# Mutating a nanobody against an anti-sigma factor antagonist

The target is an anti-sigma factor antagonist from a Verrucomicrobiota bacterium.

Target sequence: MQIIVKKKDPAIILSIHGHFNAGDAPEFERIFNQHLDAGERRFVLNMAELTLINSAGLCSILATAKKIKERDGNLVVCALQGEALKVFEISGFTALFSLYPTEAAALKQV

Starting nanobody binder, numbered sequentially along its chain: DVQLVESGGGLVQPGGSLRLSCAASESITSFPFMAWYRQGPGEQRELVAVIMNSGDTWYADSVKGRFTISRDNAKNMVYLLMSNLRPEDTAVYYCNRDPNAPWGQGTQVTVSS

This is the structural model for those sequences.
């Protein structure tokens, strides 16, 4: 898994590439905590290049979303597709997040 | 493979309470989360409640404040305490730990006057 971070004021965009498994959760959570601790509160999670995710990845994203909300922040998700979208749909986790088809749409709502 | 068996469903009047149980054949502490789902007549299965390994929980808006998910790690049990039940809560209820895992038979909850 690779995470690409970019700023699009007022938001931080995190793009996930590849497979999100249990071993990737610590790095994912660390990056979010660093930006939260630095005062960032508006986050876009871009899933366009996410190819696969399992239950550990889903749990890590949910835990992160709760942490952001506890600090009066917002996390939105965009560009979820392919096998990753199917995992979100089967798990019912699509109902836990604000989902947008594109990064541009997500940025308007974050 | 962990086997999950749902129980505790039944017929209940509006405003009533019911506790569902999910018995696991093995330890549940290794799963990142456990969840309850439901499927009403002619509907798609929907997520109702999640309990994470950390103990943190999540609830669907339609049940928030009325349902409580909990677990007993020593007994390998997950529970759904349902209060103030309404006819729209009528469904087959399922527990699961991994959406790609086989689904159990579920337990029927019927709320009718």
């Amino acid at each position: 898994m690779q995470i690409i971070v970019k700023k699009k004021d007022p938001a931080i965009i995190l793009s996930i590439h590849g497979h999100f498994n249990a071993g990737d959760a610590p790095e994912f959570e660390r990056i979010f905590n660093q930006h939260l601790d630095a005062g960032e509160r508006r986050f876009v999670l871009n899933m366009a290049e996410l190819t696969l995710i399992n239950s550990a990845g889903l749990c890590s994203i949910l835990a992160t979303a709760k942490k952001i909300k506890e600090r009066d922040g917002n996390l939105v998700v965009c560009a979820l597709q392919g096998e990753a979208l199917k995992v979100f749909e089967i798990s019912g986790f699509t109902a836990l997040f604000s989902l947008y088809p594109t990064e541009a749409a997500a940025l308007k709502q974050v | 493979d962990v086997q999950l068996v749902e129980s505790g469903g039944g017929l209940v009047q509006p405003g009533g309470s019911l506790r569902l149980s999910c018995a696991a054949s093995e330890s549940i502490t290794s799963f990142p989360f456990m969840a309850w789902y439901r499927q009403g007549p002619g509907e798609q299965r929907e997520l109702v409640a999640v309990i994470m390994n950390s103990g943190d929980t999540w609830y669907a808006d339609s049940v928030k404040g009325r349902f409580t998910i909990s677990r007993d790690n020593a007994k390998n049990m997950v529970y759904l305490l349902m209060s103030n039940l309404r006819p729209e809560d009528t469904a087959v209820y399922y527990c699961n730990r991994d959406p790609n895992a086989p689904w159990g038979q579920g337990t029927q909850v019927t709320v009718s006057s």

All structures and binding outcomes here are computed predictions, not measurements.

## Thr57Lys + Pro99Asp + Asn100Pro

The baseline, our best design so far, is the starting nanobody. Its Thr57 (CDR2) backbone hydrogen-bonds to target Lys66. In CDR3, Pro99 rests on target Ile90 and Ser91, and Asn100 grazes target Val87 and Ile90. Do these mutations strengthen binding?

Result: No, predicted binding stays roughly where it was. Lys57 loses the hydrogen bond and Asp99 loses steady contact, but Pro100 meets target Ile90 and binder Asp98 hydrogen-bonds to target Ser55. Gains and losses may cancel.

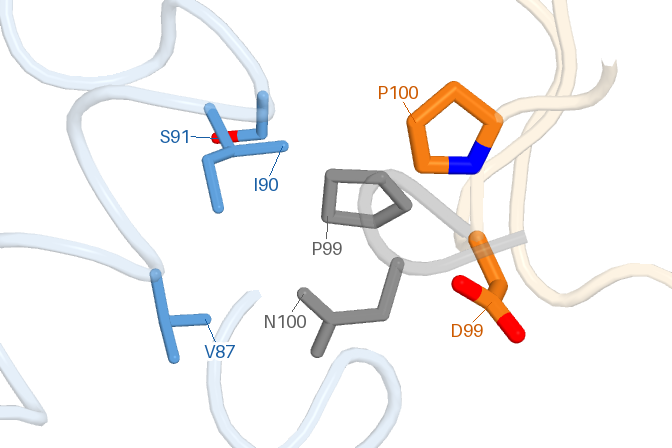
Pro99Asp and Asn100Pro near target Val87, Ile90 and Ser91, with old side chains gray, new ones orange and target residues blue. Only one of the repeated predictions is pictured each time, with dashes for its possible hydrogen bonds; only those that persist from model to model count as bonds in the text.

## Pro32Thr + Arg97Thr

Binder Pro32 (CDR1) lies against target Ser55, Ala56 and Cys59, while Arg97 (CDR3) brushes target Ser55. Keep, cut or indifferent?

Result: Cut; predicted binding worsens. Thr32 hydrogen-bonds to target Ser55, but Thr97 makes no steady contact, and binder Met52 and Thr57 release target Lys66. The new bond apparently cannot offset the losses.

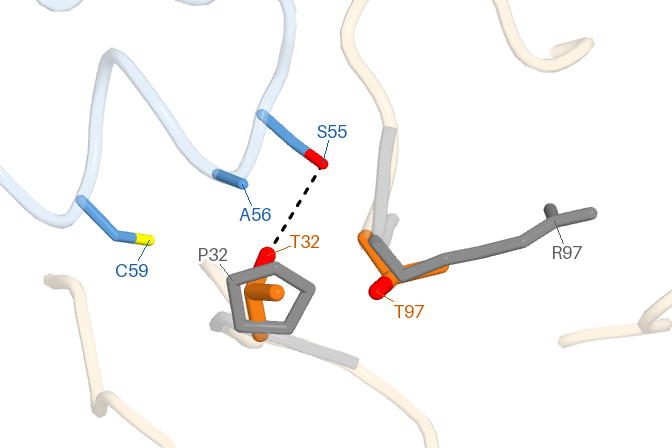
Pro32Thr and Arg97Thr with target Ser55, Ala56 and Cys59.

## Phe33Ser + Arg97Asn

Binder Phe33 (CDR1) presses on target Ser55, Cys59 and Phe93, and Arg97 skims target Ser55. Is this mutant better, worse or equivalent?

Result: A far worse predicted binder, with no reliable placement on the target. Losing the ring probably removes a hydrophobic anchor, though Arg97Asn may contribute.

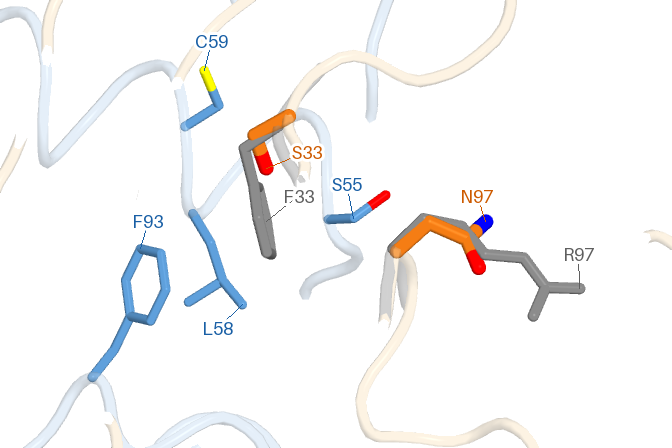
Phe33Ser and Arg97Asn, overlaid on the baseline pose, with target Ser55, Leu58, Cys59 and Phe93.

## Trp58Phe

Binder Trp58 (CDR2) leans on target Leu96. Is phenylalanine likely to make the binder stickier?

Result: Yes, it is predicted to be stickier and becomes the baseline. Phe58 meets target Leu62 and Lys66. Binder Val50 reaches target Phe93, and binder Asp56 forms a salt bridge with target Lys66, replacing Thr57's hydrogen bond. The smaller ring probably fits this helix face better.

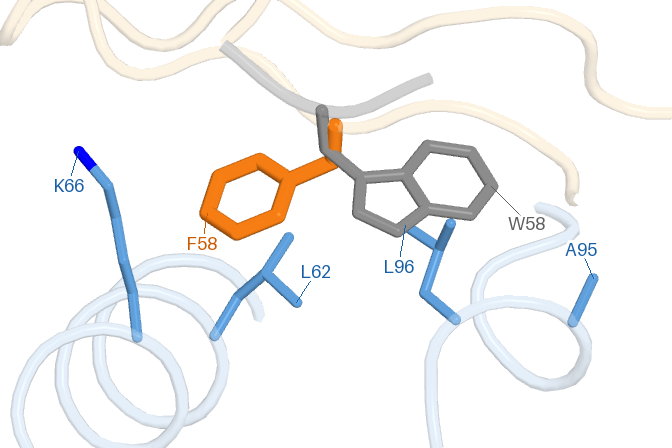
Trp58Phe with target Leu62, Lys66, Ala95 and Leu96.

## Asp56Gln + Phe58Leu + Asn100Trp

Binder Asp56 (CDR2) pairs with target Lys66, Phe58 covers target Leu62 and Lys66, and Asn100 grazes target Ile90. How would these mutations change the interaction?

Result: They are predicted to weaken it greatly. The salt bridge goes, and Leu58 retains only target Leu62. Trp100 adds packing on target Val87 and Ile90, apparently too little to replace the charge and ring.

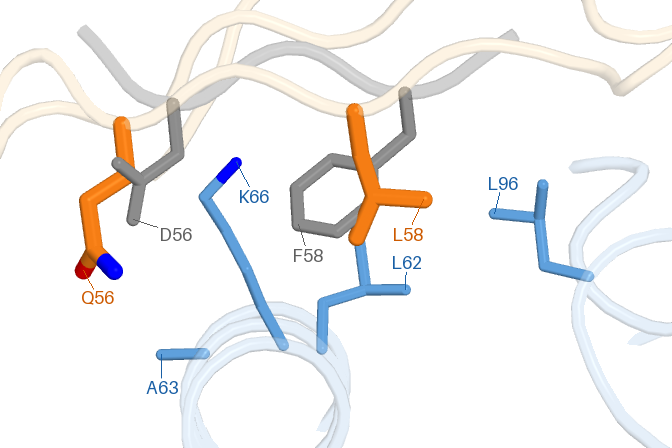
Phe58Leu and Asp56Gln with target Leu62, Ala63, Lys66 and Leu96.

## Pro99Ala

Binder Pro99 sits against target Ile90 and Ser91. Does alanine reduce the binder's hold?

Result: No, the predicted hold is essentially unaffected, and the baseline stands. Ala99 keeps the same partners, suggesting that proline's ring is dispensable.

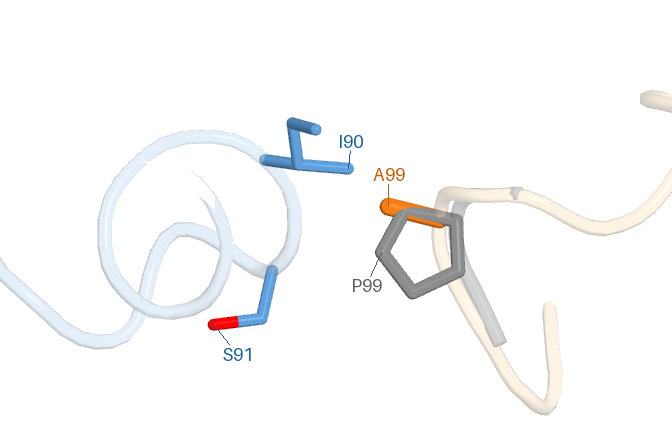
Pro99Ala with target Ile90 and Ser91.

## Met52Leu + Asp56Trp

Binder Met52 (CDR2) touches target Cys59, and Asp56 bridges to target Lys66. Does this pair strengthen binding?

Result: Yes, predicted binding strengthens, and both mutations enter the baseline. Leu52 adds target Ala63, while Trp56 spreads across target Ala63, Lys66 and Lys67. Broader nonpolar contact may outweigh the lost salt bridge, though neither mutation is tested alone.

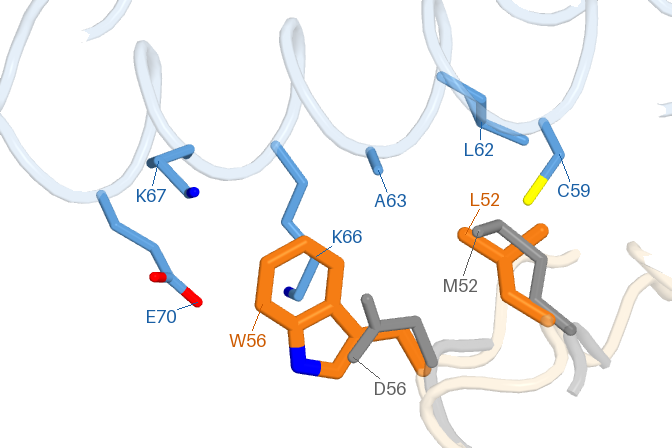
Met52Leu and Asp56Trp with target Cys59, Ala63, Lys66 and Lys67.

## Pro32Asn + Trp56Asp + Pro99Ala

Binder Pro32 contacts target Ser55, Ala56 and Cys59; Trp56 covers target Ala63, Lys66 and Lys67; and Pro99 meets target Ile90 and Ser91. What is your call: keep, cut or indifferent?

Result: Keep; predicted binding improves, making this the baseline. Asn32 stays on target Ser55 and Ala56, and Asp56 restores the salt bridge. The Ala99 backbone hydrogen-bonds to target Ser55, which binder Asp98 now touches too. These polar contacts may help, but Pro99Ala alone changed little earlier.

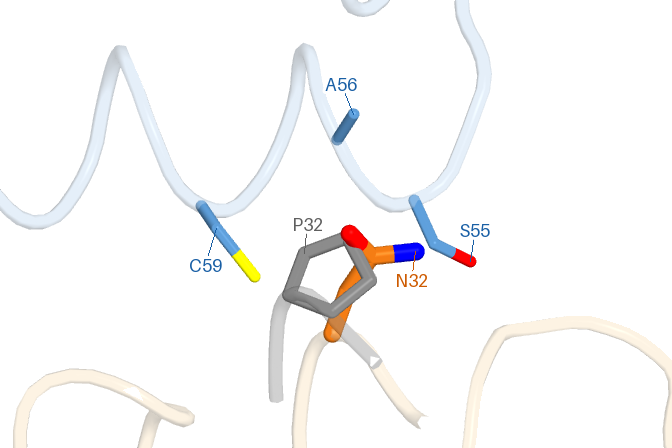
Pro32Asn with target Ser55, Ala56 and Cys59.

## Asn32Ser + Asp98Ser

Binder Asn32 and Asp98 (CDR3) both rest on target Ser55, and Asn32 also reaches target Ala56. Better, worse or equivalent?

Result: A worse predicted binder. Ser32 loses target Ala56, and Ser98 only skims target Ser55. The serines may be too short to maintain this patch.

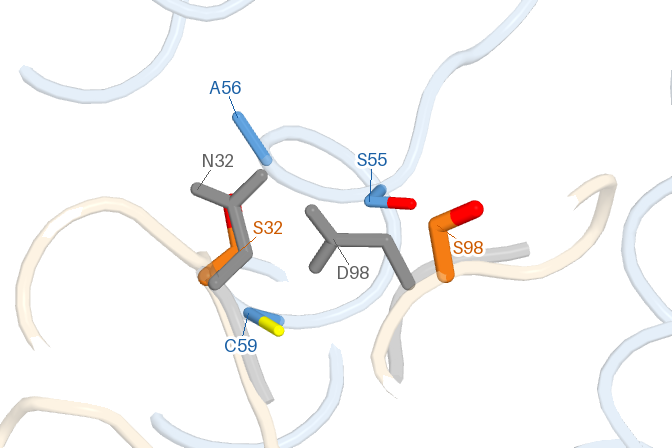
Asn32Ser and Asp98Ser with target Ser55, Ala56 and Cys59.

## Leu52His + Tyr59Asn

Binder Leu52 lies on target Cys59, and binder Tyr59 (CDR2) brushes target Leu96. Is this mutant likely to be stickier?

Result: No, it is predicted to be far less sticky. His52 keeps target Cys59, but binder Asn59 and Phe58 both lose target Leu96. Polar histidine may suit this greasy surface poorly, or Tyr59 may support the neighboring ring.

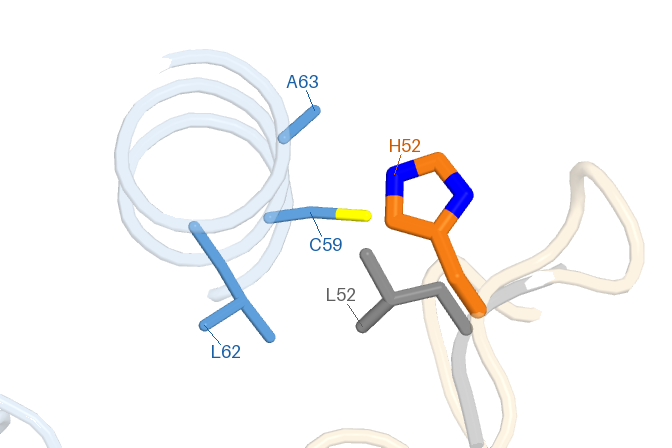
Leu52His with target Cys59, Leu62 and Ala63.

## Ser30Arg

Binder Ser30 (CDR1) has no steady target contact. How would arginine change the interaction?

Result: The prediction shows little change, so serine stays. Arg30 finds no lasting partner either, probably because it lies outside the interface.

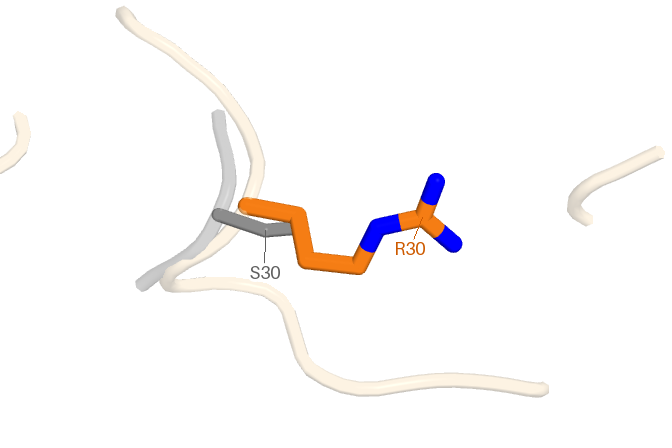
Ser30Arg, with no target residue near enough to draw.

## Phe33Gln + Asp56Trp + Ala99Trp

Binder Phe33 contacts target Ser55, Cys59 and Phe93, Asp56 pairs with target Lys66, and Ala99's backbone bonds to target Ser55. Do these mutations reduce the hold?

Result: Yes, the predicted hold falls sharply, and no trustworthy pose emerges. Trp56 was accommodated before, so suspicion falls on the lost Phe33 ring or crowding by Trp99.

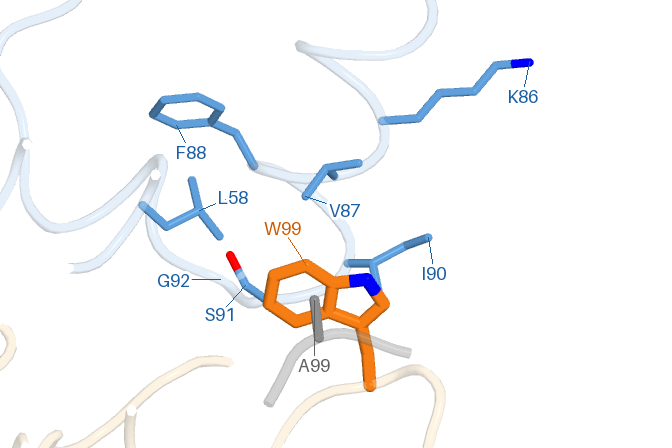
Ala99Trp, overlaid on the baseline pose, with target Leu58, Val87, Ile90 and Ser91.

## Asp56Leu + Ala99His

Binder Asp56 bridges to target Lys66, and Ala99 hydrogen-bonds to target Ser55. Does this pair strengthen binding?

Result: No, predicted binding stays about level. Leu56 lies on target Ala63 and Lys66, and His99 on target Ser55 and Val87. Added packing seems to balance the lost polar bonds.

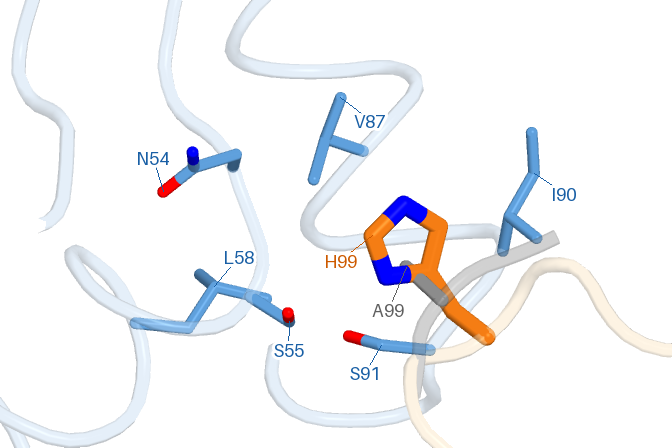
Ala99His with target Ser55, Val87, Ile90 and Ser91.

## Leu52Val + Asp56Asn + Tyr59Asn

Binder Leu52 touches target Cys59, Asp56 pairs with target Lys66, and Tyr59 grazes target Leu96. Keep, cut or indifferent?

Result: Cut; predicted binding worsens. The new residues keep those neighbors, but neutral Asn56 gives up the salt bridge without adding packing. Valine's shorter reach or the lost tyrosine could also matter.

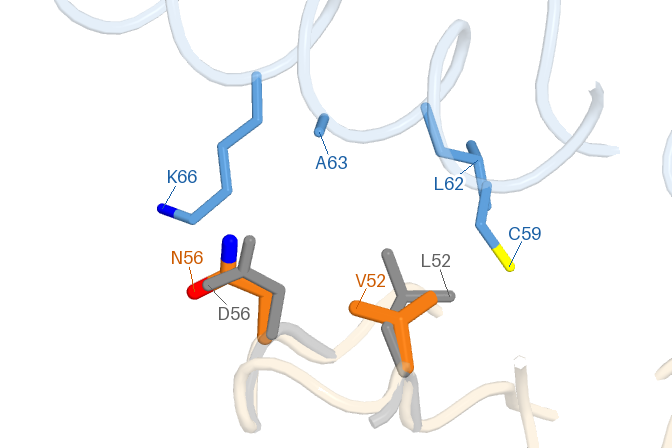
Leu52Val and Asp56Asn with target Cys59, Leu62, Ala63 and Lys66.

## Asp56Trp + Ala99Thr

Binder Asp56 holds target Lys66 by charge, and Ala99 holds target Ser55 through its backbone. Better, worse or equivalent?

Result: Roughly equivalent in the prediction, so the baseline stands. Trp56 covers target Ala63, Lys66 and Lys67, and Thr99 adds side-chain hydrogen bonding to target Ser55. Again, packing at binder position 56 appears able to substitute for charge.

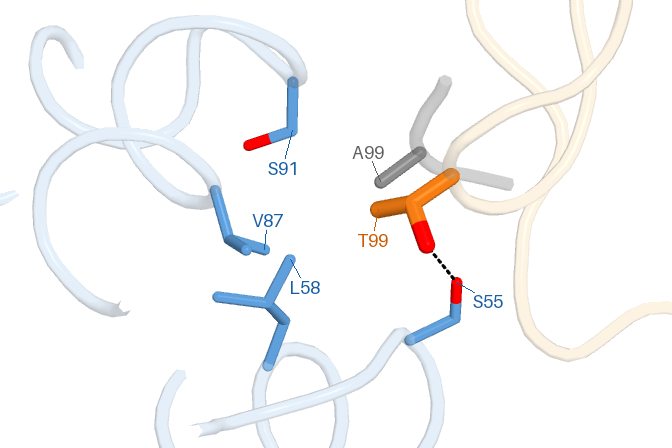
Ala99Thr with target Ser55, Leu58, Val87 and Ser91.

## Thr57Gln + Phe58Leu + Asp98Thr

Binder Thr57 skims target Lys66, Phe58 now spans target Leu62, Lys66 and Leu96, and Asp98 meets target Ser55. Is this mutant likely to be stickier?

Result: No, it is predicted to be much less sticky. The Gln57 backbone bonds to target Lys66, but Leu58 loses that residue, Asp56's salt bridge breaks, and Thr98 loses steady contact. Both mutants carrying Leu58 fare badly, hinting that the ring matters.

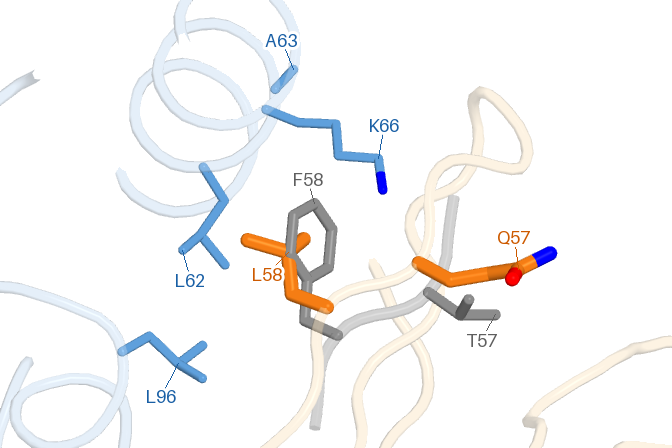
Phe58Leu and Thr57Gln with target Leu62, Ala63, Lys66 and Leu96.

## Val50Arg + Phe58Val + Ala99Gln

Binder Val50 (CDR2) touches target Phe93, Phe58 covers target Leu62, Lys66 and Leu96, and Ala99 bonds to target Ser55. How would these mutations change the interaction?

Result: They are predicted to weaken it drastically, leaving the binding pose uncertain. Putting a long, charged side chain against a hydrophobic patch while removing a nearby ring is a plausible cause.

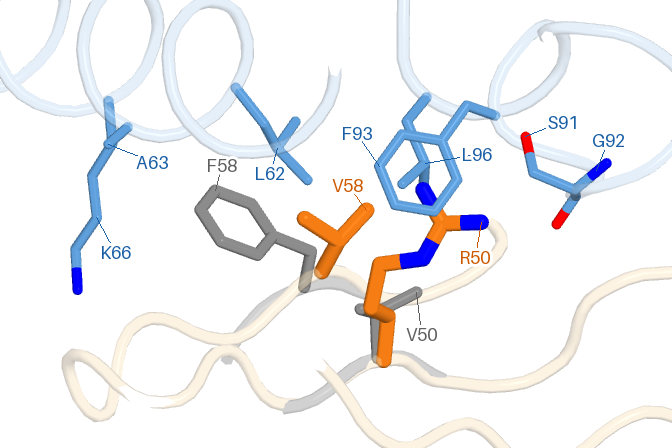
Phe58Val and Val50Arg, overlaid on the baseline pose, with target Leu62, Lys66, Phe93 and Leu96.

## Asn32Tyr + Asn100Ser

Binder Asn32 rests on target Ser55 and Ala56, and Asn100 brushes target Ile90. Does this pair reduce the hold?

Result: No, the predicted hold becomes firmer, and this is the new baseline. Tyr32 extends to target Cys59, while Ser100 grazes target Ser55. Binder Leu52 regains target Ala63, and Asp98's backbone bonds to target Ser55. The ring's wider coverage may help, although the mutations are not separated and binder Asp56 now nears the like-charged target Glu70.

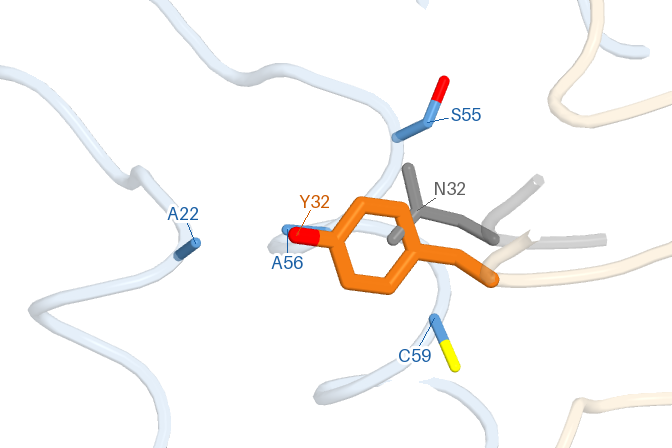
Asn32Tyr with target Ala22, Ser55, Ala56 and Cys59.

## Ala99Lys

Binder Ala99 now nestles against target Ser91. Does lysine strengthen binding?

Result: No, predicted binding gets weaker. Lys99 only skims target Ser55, and binder Tyr32, Phe33 and Leu52 lose target Cys59, Ser55 and Ala63, respectively, though Phe33 regains Cys59. Since histidine was tolerated in an earlier pair, an unpartnered positive charge seems a likelier cause than size alone.

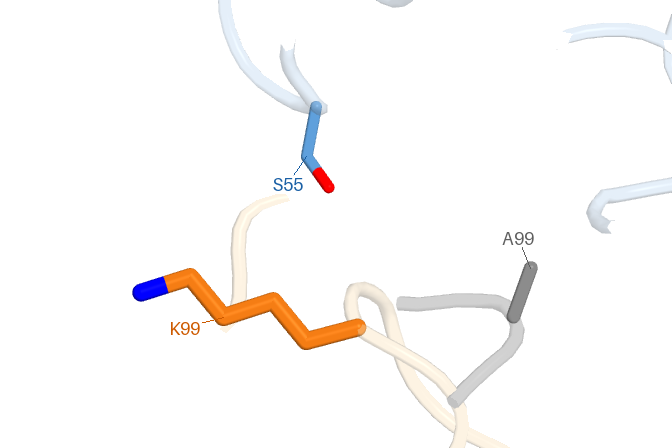
Ala99Lys near target Ser55, with the baseline binder overlaid on the new pose.

## What this target wants

The best design carries Pro32Tyr + Met52Leu + Trp58Phe + Pro99Ala + Asn100Ser. It is predicted to bind far better than the start, with a confidently modelled interface.

Final sequence: DVQLVESGGGLVQPGGSLRLSCAASESITSFYFMAWYRQGPGEQRELVAVILNSGDTFYADSVKGRFTISRDNAKNMVYLLMSNLRPEDTAVYYCNRDASAPWGQGTQVTVSS

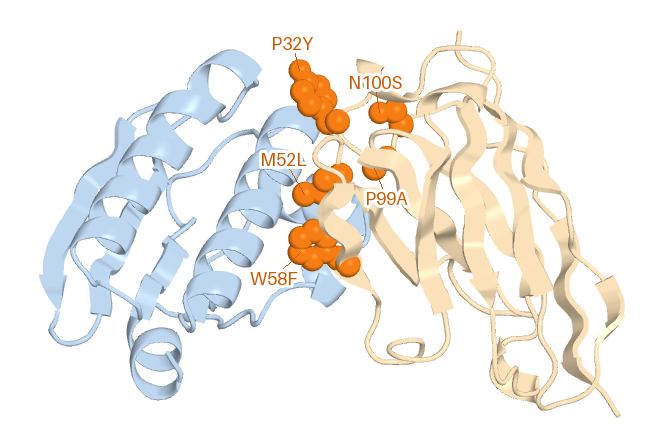
The final complex, with the target pale blue, the binder pale orange and side chains that differ from the start as orange spheres.

The predictions favor aromatic and aliphatic coverage of the target's helical surface. Binder Tyr32 covers target Ser55, Ala56 and Cys59, and Leu52 covers target Cys59, Leu62 and Ala63. Binder Phe33 and Val50 meet target Phe93. Binder Phe58, the only improvement isolated by a single mutation, spans target Leu62, Lys66 and Leu96. In the unmutated framework, Leu47 lies on target Gly92 and Leu96, and Tyr37 hydrogen-bonds to the backbone of target Ser91.

Around this core, the predictions favor Asp98 beside target Ser55 and accept either aspartate or a large nonpolar side chain at binder position 56, facing target Lys66. Alanine suffices at binder position 99, where lysine is disfavored.

The predictions also argue against removing the binder's rings at 33, 58 or 59, putting charged or polar groups at 50 or 52, or using neutral amides at 56. These warnings come from combined mutations, so each is less certain individually.